# Minibinder design against a Pezizales NmrA-like domain-containing protein

The starting design was an 83-residue minibinder that rested its second and third helices, and the acidic loop between them, against an NmrA-like domain-containing protein from Pezizales. All structures and outcomes here were computed, and no binding was measured.

Target sequence: MSSLYRPIVAIAGLNGSLGQQTLKALLSPEFINDFQLPIRVLTRNLSNLDGNVYYSADMAQYLYADYDDPEVLDAALEGVDVVINLLGMYPRSWIRLGEAAYRIGAKLYIPSEFGPDHRYFNYESPFAEKQVQSNHARGNGIKSVQIFCGIFMEHSIPSGGHLGIDLPGRRVTAVVQAGRPEPRVTFTSVRDVAMTIASVASRSPSSLPDTIRIAGDTWTLRQLGEYYQSLIGAGVHITTQDYSTFSQLVLDQNIPVLDQSISGHYQLAAGAGLLDYSNEWASAGMWQWRSIQHLLAGI

Starting design: MSIEERLLKALEEFEDKFEELLKEYGVDEEDYEELRNLFKKSFKSDLKFFKHMDDDDGSDDELMEFVKRQAERFIRRYLRRRR

In silico complex, binder last:
Amino acid sequence: MSSLYRPIVAIAGLNGSLGQQTLKALLSPEFINDFQLPIRVLTRNLSNLDGNVYYSADMAQYLYADYDDPEVLDAALEGVDVVINLLGMYPRSWIRLGEAAYRIGAKLYIPSEFGPDHRYFNYESPFAEKQVQSNHARGNGIKSVQIFCGIFMEHSIPSGGHLGIDLPGRRVTAVVQAGRPEPRVTFTSVRDVAMTIASVASRSPSSLPDTIRIAGDTWTLRQLGEYYQSLIGAGVHITTQDYSTFSQLVLDQNIPVLDQSISGHYQLAAGAGLLDYSNEWASAGMWQWRSIQHLLAGI
Amino acid sequence: MSIEERLLKALEEFEDKFEELLKEYGVDEEDYEELRNLFKKSFKSDLKFFKHMDDDDGSDDELMEFVKRQAERFIRRYLRRRR
Repeated sequence: MSSLYRPIVAIAGLNGSLGQQTLKALLSPEFINDFQLPIRVLTRNLSNLDGNVYYSADMAQYLYADYDDPEVLDAALEGVDVVINLLGMYPRSWIRLGEAAYRIGAKLYIPSEFGPDHRYFNYESPFAEKQVQSNHARGNGIKSVQIFCGIFMEHSIPSGGHLGIDLPGRRVTAVVQAGRPEPRVTFTSVRDVAMTIASVASRSPSSLPDTIRIAGDTWTLRQLGEYYQSLIGAGVHITTQDYSTFSQLVLDQNIPVLDQSISGHYQLAAGAGLLDYSNEWASAGMWQWRSIQHLLAGI
Repeated sequence: MSIEERLLKALEEFEDKFEELLKEYGVDEEDYEELRNLFKKSFKSDLKFFKHMDDDDGSDDELMEFVKRQAERFIRRYLRRRR
């Protein structure tokens, strides 16, 4: 019986794909017995849960949250041991959720991360607020675990136009440093990020590291292009672009960048080798991790 | 209303504030219209990334703050290019 520690868990940010998958993971056969039920689900709008899978009241308790009202937030979180932040890019609400977790005496805070390990980026990044969130929570004294997964495979691979990946257009472009091998990029299924969150939430907080990198499949973009080419039986344009030239295009003061998007910053991180992870969270046969092949089998 | 639609609405409502921000950062007035158009283009390009975000947890005020942060980052990059 693995139930000596059965934390009360709250999640914030249900309506995104990771939120839905995380609630499902917490209530899965693999993890449901590791928690005190119901799982608390904080939402700003109780009436806007249409289209989501509803769980019965003994499995999930849906609670109104106002991140600008600490009394409402603390009441919703009273008695919670683990607070999981799945909110989108709302730094004010991130800070307030972490503060509430500290005020109510939660043992573990999992900040809104679940992407690249931005700590090693050497340029101004839209991800800087994620580190501010974690620094703030730890500065208050609550145990926090940042989980980095590289890139969500479902959001990047089939949709096109991200990281130099455009499978619908049959094009893949890797940014490559001169004299270096083509970089590998870690792609992790949203489901496996959710299962990792549930696994981390089930563990004693004192046993957890401060940061965890996880990895589903780690491929070069050339490998991805070649696999897709064999799958569809049609040519895929697989090209490279020089890292120094691309870096100048995205960051250079002398040439206006036509697209200063988050995609360009990811391509720089990939080209710098900053998206190539080993899986640091040993699931030890608790579940089967999804592969890029599994993702693409649905085309 | 989707998060993409809400963000585009916030972007449209931010137009007067963008001009105030350009003035605050010391940008020359002759560049305002070009920079407004470039910022809109850059922001819309990022919507592919944002469309997977949870749309029930951000207030309209927070979405406006988000647009402002992107605008400030854009303006700072522009000013670095001029130096």

On binder helix 2, Phe49 and Phe50 lay against target Ile262, and Met53 against target Met89. The loop reached target Gly13 and Asn15, while helix 3 covered target Tyr90 and formed salt bridges. Each design was compared with the baseline, meaning the best design up to that point.

## Charged residues of helix 3 and the loop

The first design changed binder Asp61 to Trp, Arg80 to Asn and Arg81 to Ser, and ranked about level with the start. Salt bridges to target Arg92 and Glu124 disappeared, while Trp61 met target Tyr67 and Asp68, and Ser81 met target Asn254. Either those bridges mattered little or the new contacts compensated.

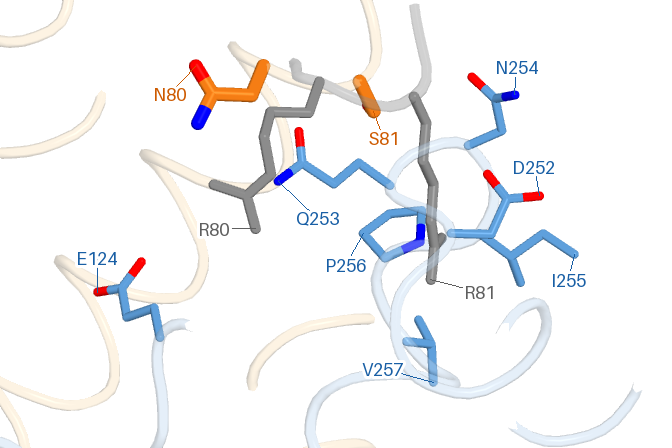
Arg81 to Ser and Arg80 to Asn near target Glu124, Gln253 and Asn254, with old side chains gray, new ones orange and target residues blue. These views use one predicted model apiece and draw its polar contacts as dashes; the description keeps to bonds found in a majority of the models.

With Asp57 to Ala, Gly58 to Glu and Glu65 to Lys, predicted binding was far weaker. Asp57 had hydrogen-bonded to the backbone of target Gly13, and Glu65 had paired with target Arg92. The variant could not be placed reliably, leaving the cause uncertain.

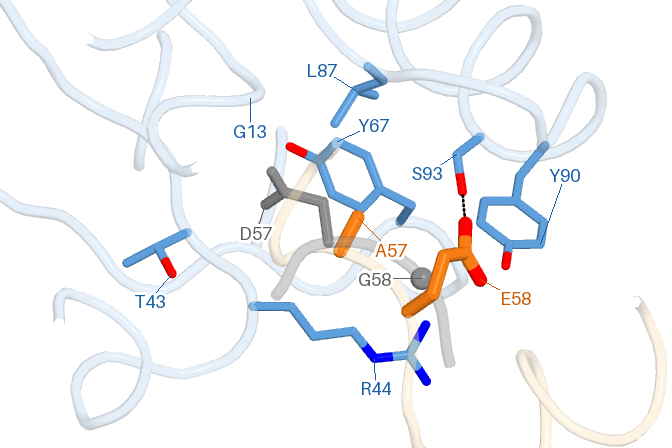
Asp57 to Ala and Gly58 to Glu beside target Gly13, Arg44 and Tyr90.

Combining Asp57 to Phe with Arg83 to Gln also ranked far lower, again without a dependable binding geometry. Since Arg83 had made no lasting target contact, losing the small hydrogen-bond acceptor at 57 was the likelier cause.

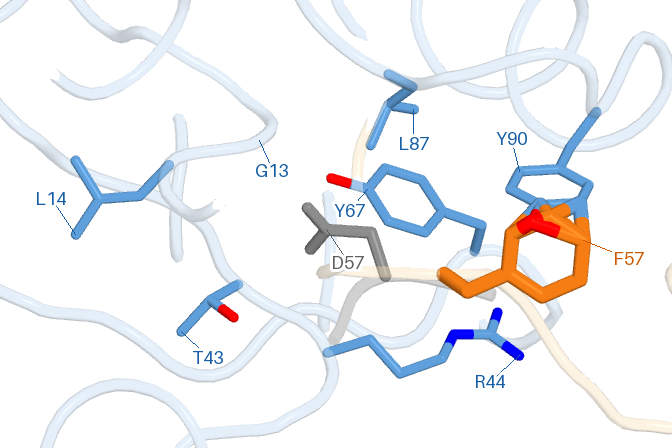
Asp57 to Phe among target Gly13, Thr43 and Leu87.

Ser45 to Asn, Phe50 to Met and Glu65 to Leu left predicted binding essentially unchanged. The new side chains only grazed target Ser261, Ile262 and Arg92, respectively, suggesting that neither the ring at 50 nor the salt bridge from 65 was essential.

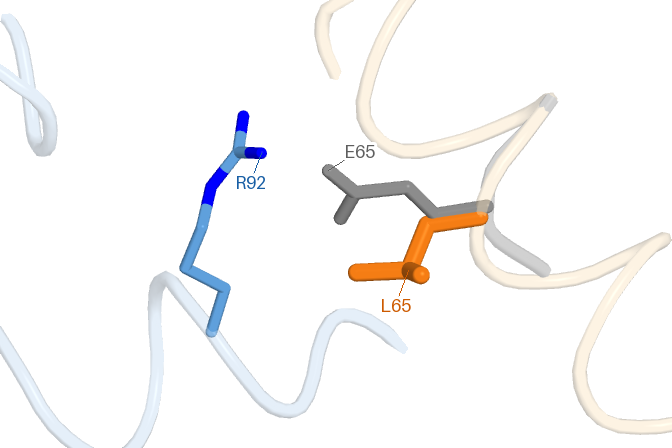
Glu65 to Leu next to target Arg92.

A design carrying Ser42 to Gln, His52 to Lys and Arg69 to Phe ranked about the same, so the start remained the baseline. Gln42 hardly reached the target, and Lys52 traded contact with target His155 for a hydrogen bond to target Ser159. Phe69 stayed against target Pro91 and Glu129, without the arginine's salt bridge.

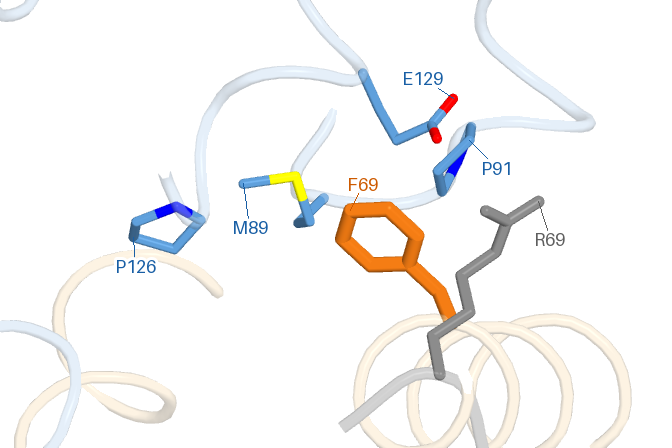
Arg69 to Phe alongside target Pro91 and Glu129.

## Helix 2 and the surface around target Tyr90

Asp46 to Asn, Lys48 to Phe and Glu62 to Asp together made predicted binding stronger, and became the baseline. Asn46 kept the hydrogen bond to the backbone of target Ile262 and added one to that of Gln260, plausibly because an amide can donate as well as accept. Phe48 settled against target Ser159 and His162, whereas lysine had only skimmed target Gly161. Asp62 retained the salt bridge to target Arg44. No replacement was tested alone, so the credit could not be divided.

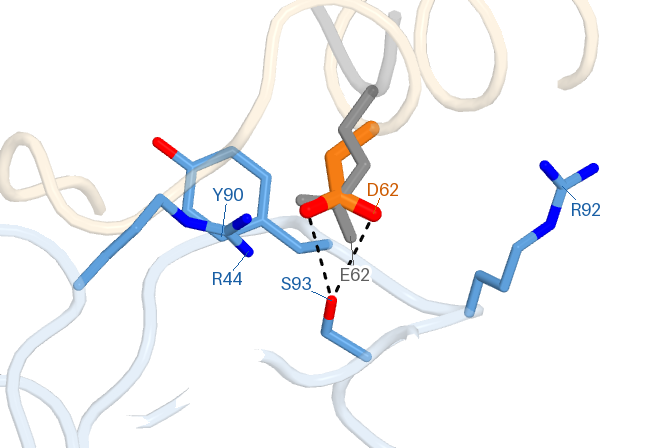
Glu62 to Asp with target Arg44, Tyr90 and Ser93.

The next design, Ser42 to Val with Asp54 to Glu, ranked higher and was carried forward. Serine had touched only target Gln260, but valine also reached the nonpolar target residues Pro256 and Val257. Glu54 gave up a hydrogen bond to target Tyr90 and made little contact, so the added hydrophobic packing seemed the more likely source of the gain.

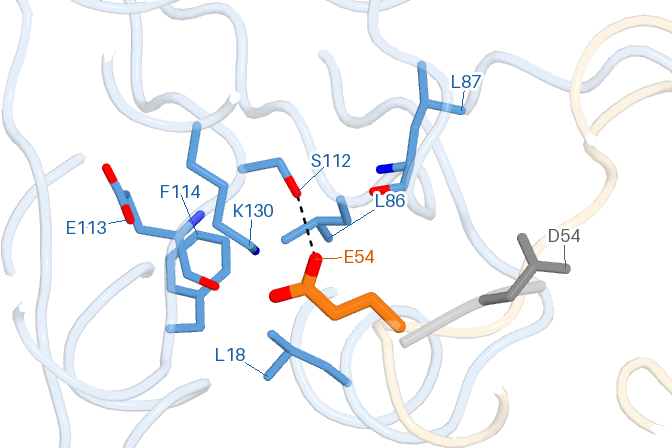
Asp54 to Glu with target Leu86, Leu87 and Lys130.

Changing Asn46 to Ser, Phe49 to Trp and Asp57 to Tyr was expected to reduce affinity sharply, and yielded no trustworthy placement. In the baseline, Asn46 bonded to the target backbone, Phe49 nestled among target Leu163, Ile262, Ser263 and Tyr266, and Asp57 hydrogen-bonded to target Thr43 and Arg44. Lost hydrogen bonds, extra bulk or both could have been responsible.

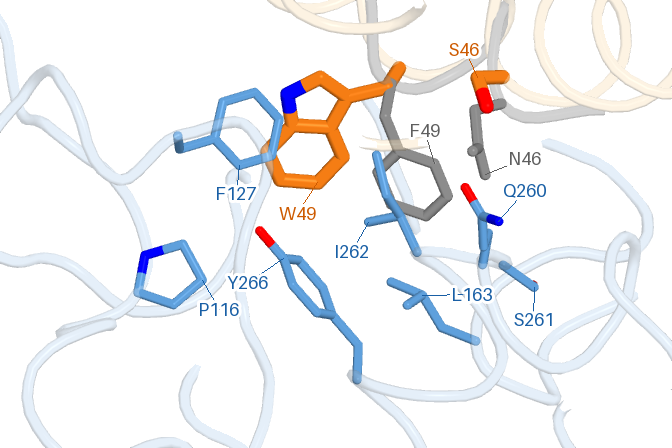
Phe49 to Trp and Asn46 to Ser, overlaid on the earlier design's pose, near target Leu163, Ile262 and Tyr266.

His52 to Leu alone made no appreciable difference to the ranking and was not kept. Leucine leaned on target His155 as histidine had, so this contact apparently did not require a polar ring.

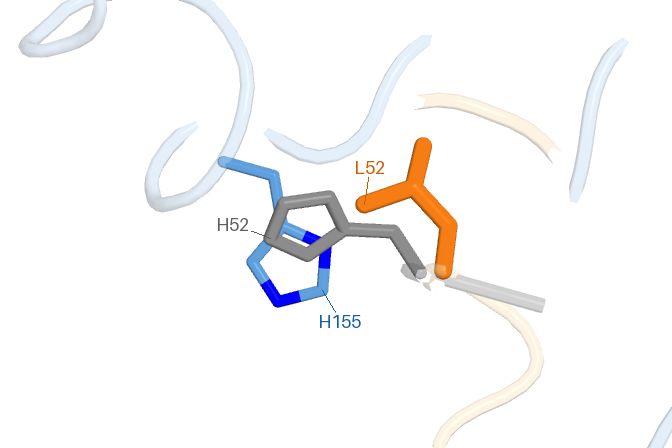
His52 to Leu beside target His155.

After the single replacement Glu54 to Val, predicted binding was stronger, giving a new baseline. Glutamate had merely brushed target Gly88, whereas valine sat against target Tyr90, whose ring probably suited a compact nonpolar neighbour. Nearby, binder Met53 gained contact with target Pro126 and binder Asp55 a hydrogen bond to target Tyr90, although Asp57 lost hydrogen bonds to target Thr43 and the Arg44 backbone.

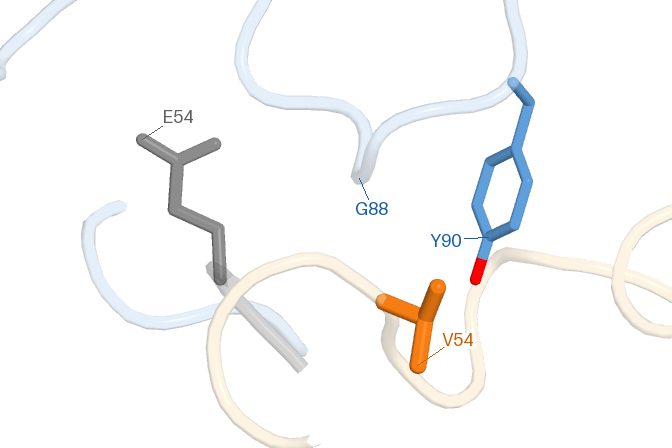
Glu54 to Val by target Gly88 and Tyr90, with the old binder superimposed on the new pose.

## Contacts along the target's loops

Asn46 to Ser with Arg81 to Asn ranked far lower. Ser46 touched target Ser261 but lacked the hydrogen bonds to the target backbone at Gln260 and Ile262. Asn81 stayed against target Gln253 while losing its hydrogen bond there. Shortening residue 81 had been tolerated in the first design, which pointed tentatively to position 46.

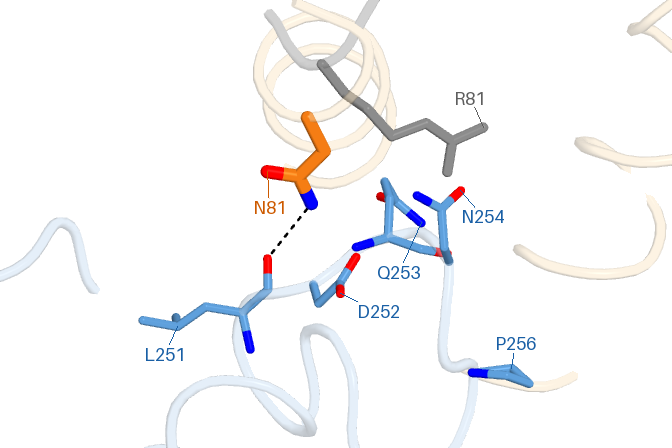
Arg81 to Asn near target Gln253 and Asn254.

Predicted binding held steady with His52 to Phe and Ser59 to Thr, and neither was adopted. Phe52 preserved the contact with target His155, and Thr59 engaged target Arg44 more fully than serine had, without evident benefit.

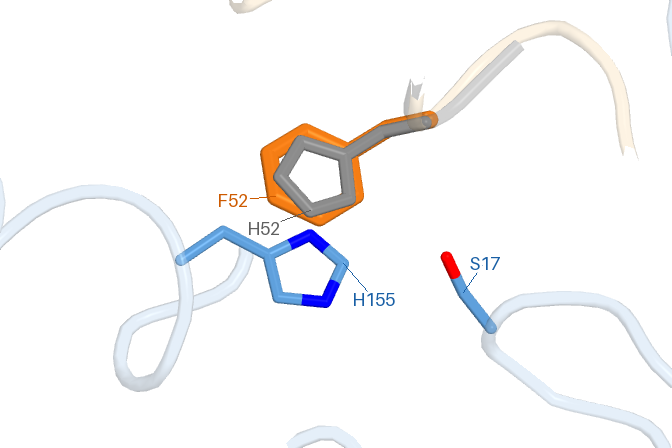
His52 to Phe with target Ser17 and His155.

Asp55 to Ser and Gly58 to Trp were expected to reduce affinity greatly. Asp55 had hydrogen-bonded to target Tyr90 and the backbone of target Gly88, while Ser55 lay against target Asn15 instead. Trp58 rested on target Tyr90, and binder Val54 lost its contact there. Missing hydrogen bonds, or a bulky residue in place of flexible glycine, may have rearranged the loop.

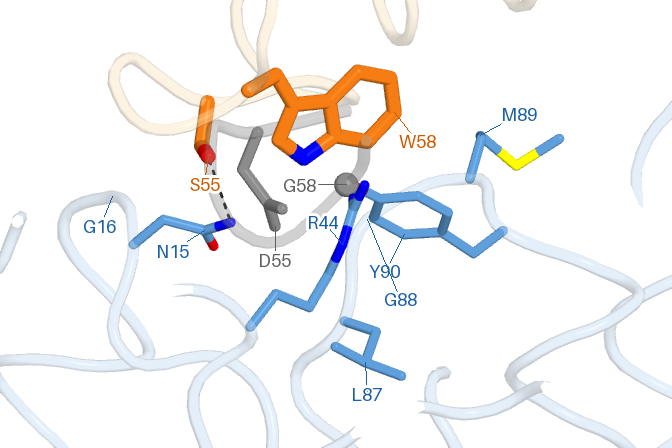
Asp55 to Ser and Gly58 to Trp around target Asn15, Gly88 and Tyr90.

With Leu38 to Ala, Asn46 to Gln and Arg77 to Lys, the design ranked lower. Ala38 no longer reached target Pro256, and Gln46 bonded to the target backbone at Ile262 but not Gln260. Lys77, though still positive, lacked the salt bridge to target Asp259. Any of these losses could have contributed.

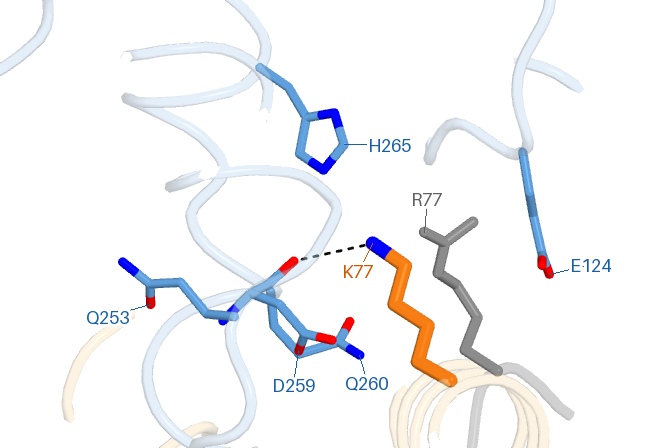
Arg77 to Lys near target Asp259, Gln260 and His265.

## The whole interface

The best design carried Ser42 to Val, Asp46 to Asn, Lys48 to Phe, Asp54 to Val (by way of Glu) and Glu62 to Asp. It ranked far higher than the start, and its interface was predicted with confidence.

Final design: MSIEERLLKALEEFEDKFEELLKEYGVDEEDYEELRNLFKKVFKSNLFFFKHMVDDDGSDDDLMEFVKRQAERFIRRYLRRRR

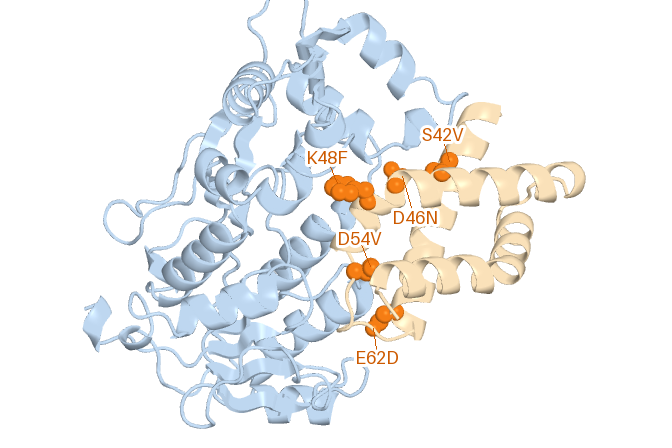
The final complex, with the target pale blue, the binder pale orange and side chains that differ from the start as orange spheres.

On binder helix 2, the predictions favored nonpolar packing around a hydrogen-bonding amide: Val42 against target Pro256 and Val257, Phe48 against target His162, Phe49 against target Ile262 and Tyr266, and Asn46 bonded to the backbone of target Gln260 and Ile262. In the loop they favored a compact hydrophobic residue at 54 against target Tyr90, the only gain isolated by a single replacement, with hydrogen-bonding aspartates at 55 and 57. Helix 3 arginines complemented target Glu124, Glu129 and Asp259, although those at 69 and 80 appeared replaceable, as did His52.

The predictions argued against replacing Asp57, shortening or lengthening Asn46, or disturbing Asp55 and Gly58, though each of these cautions rested on designs with several replacements.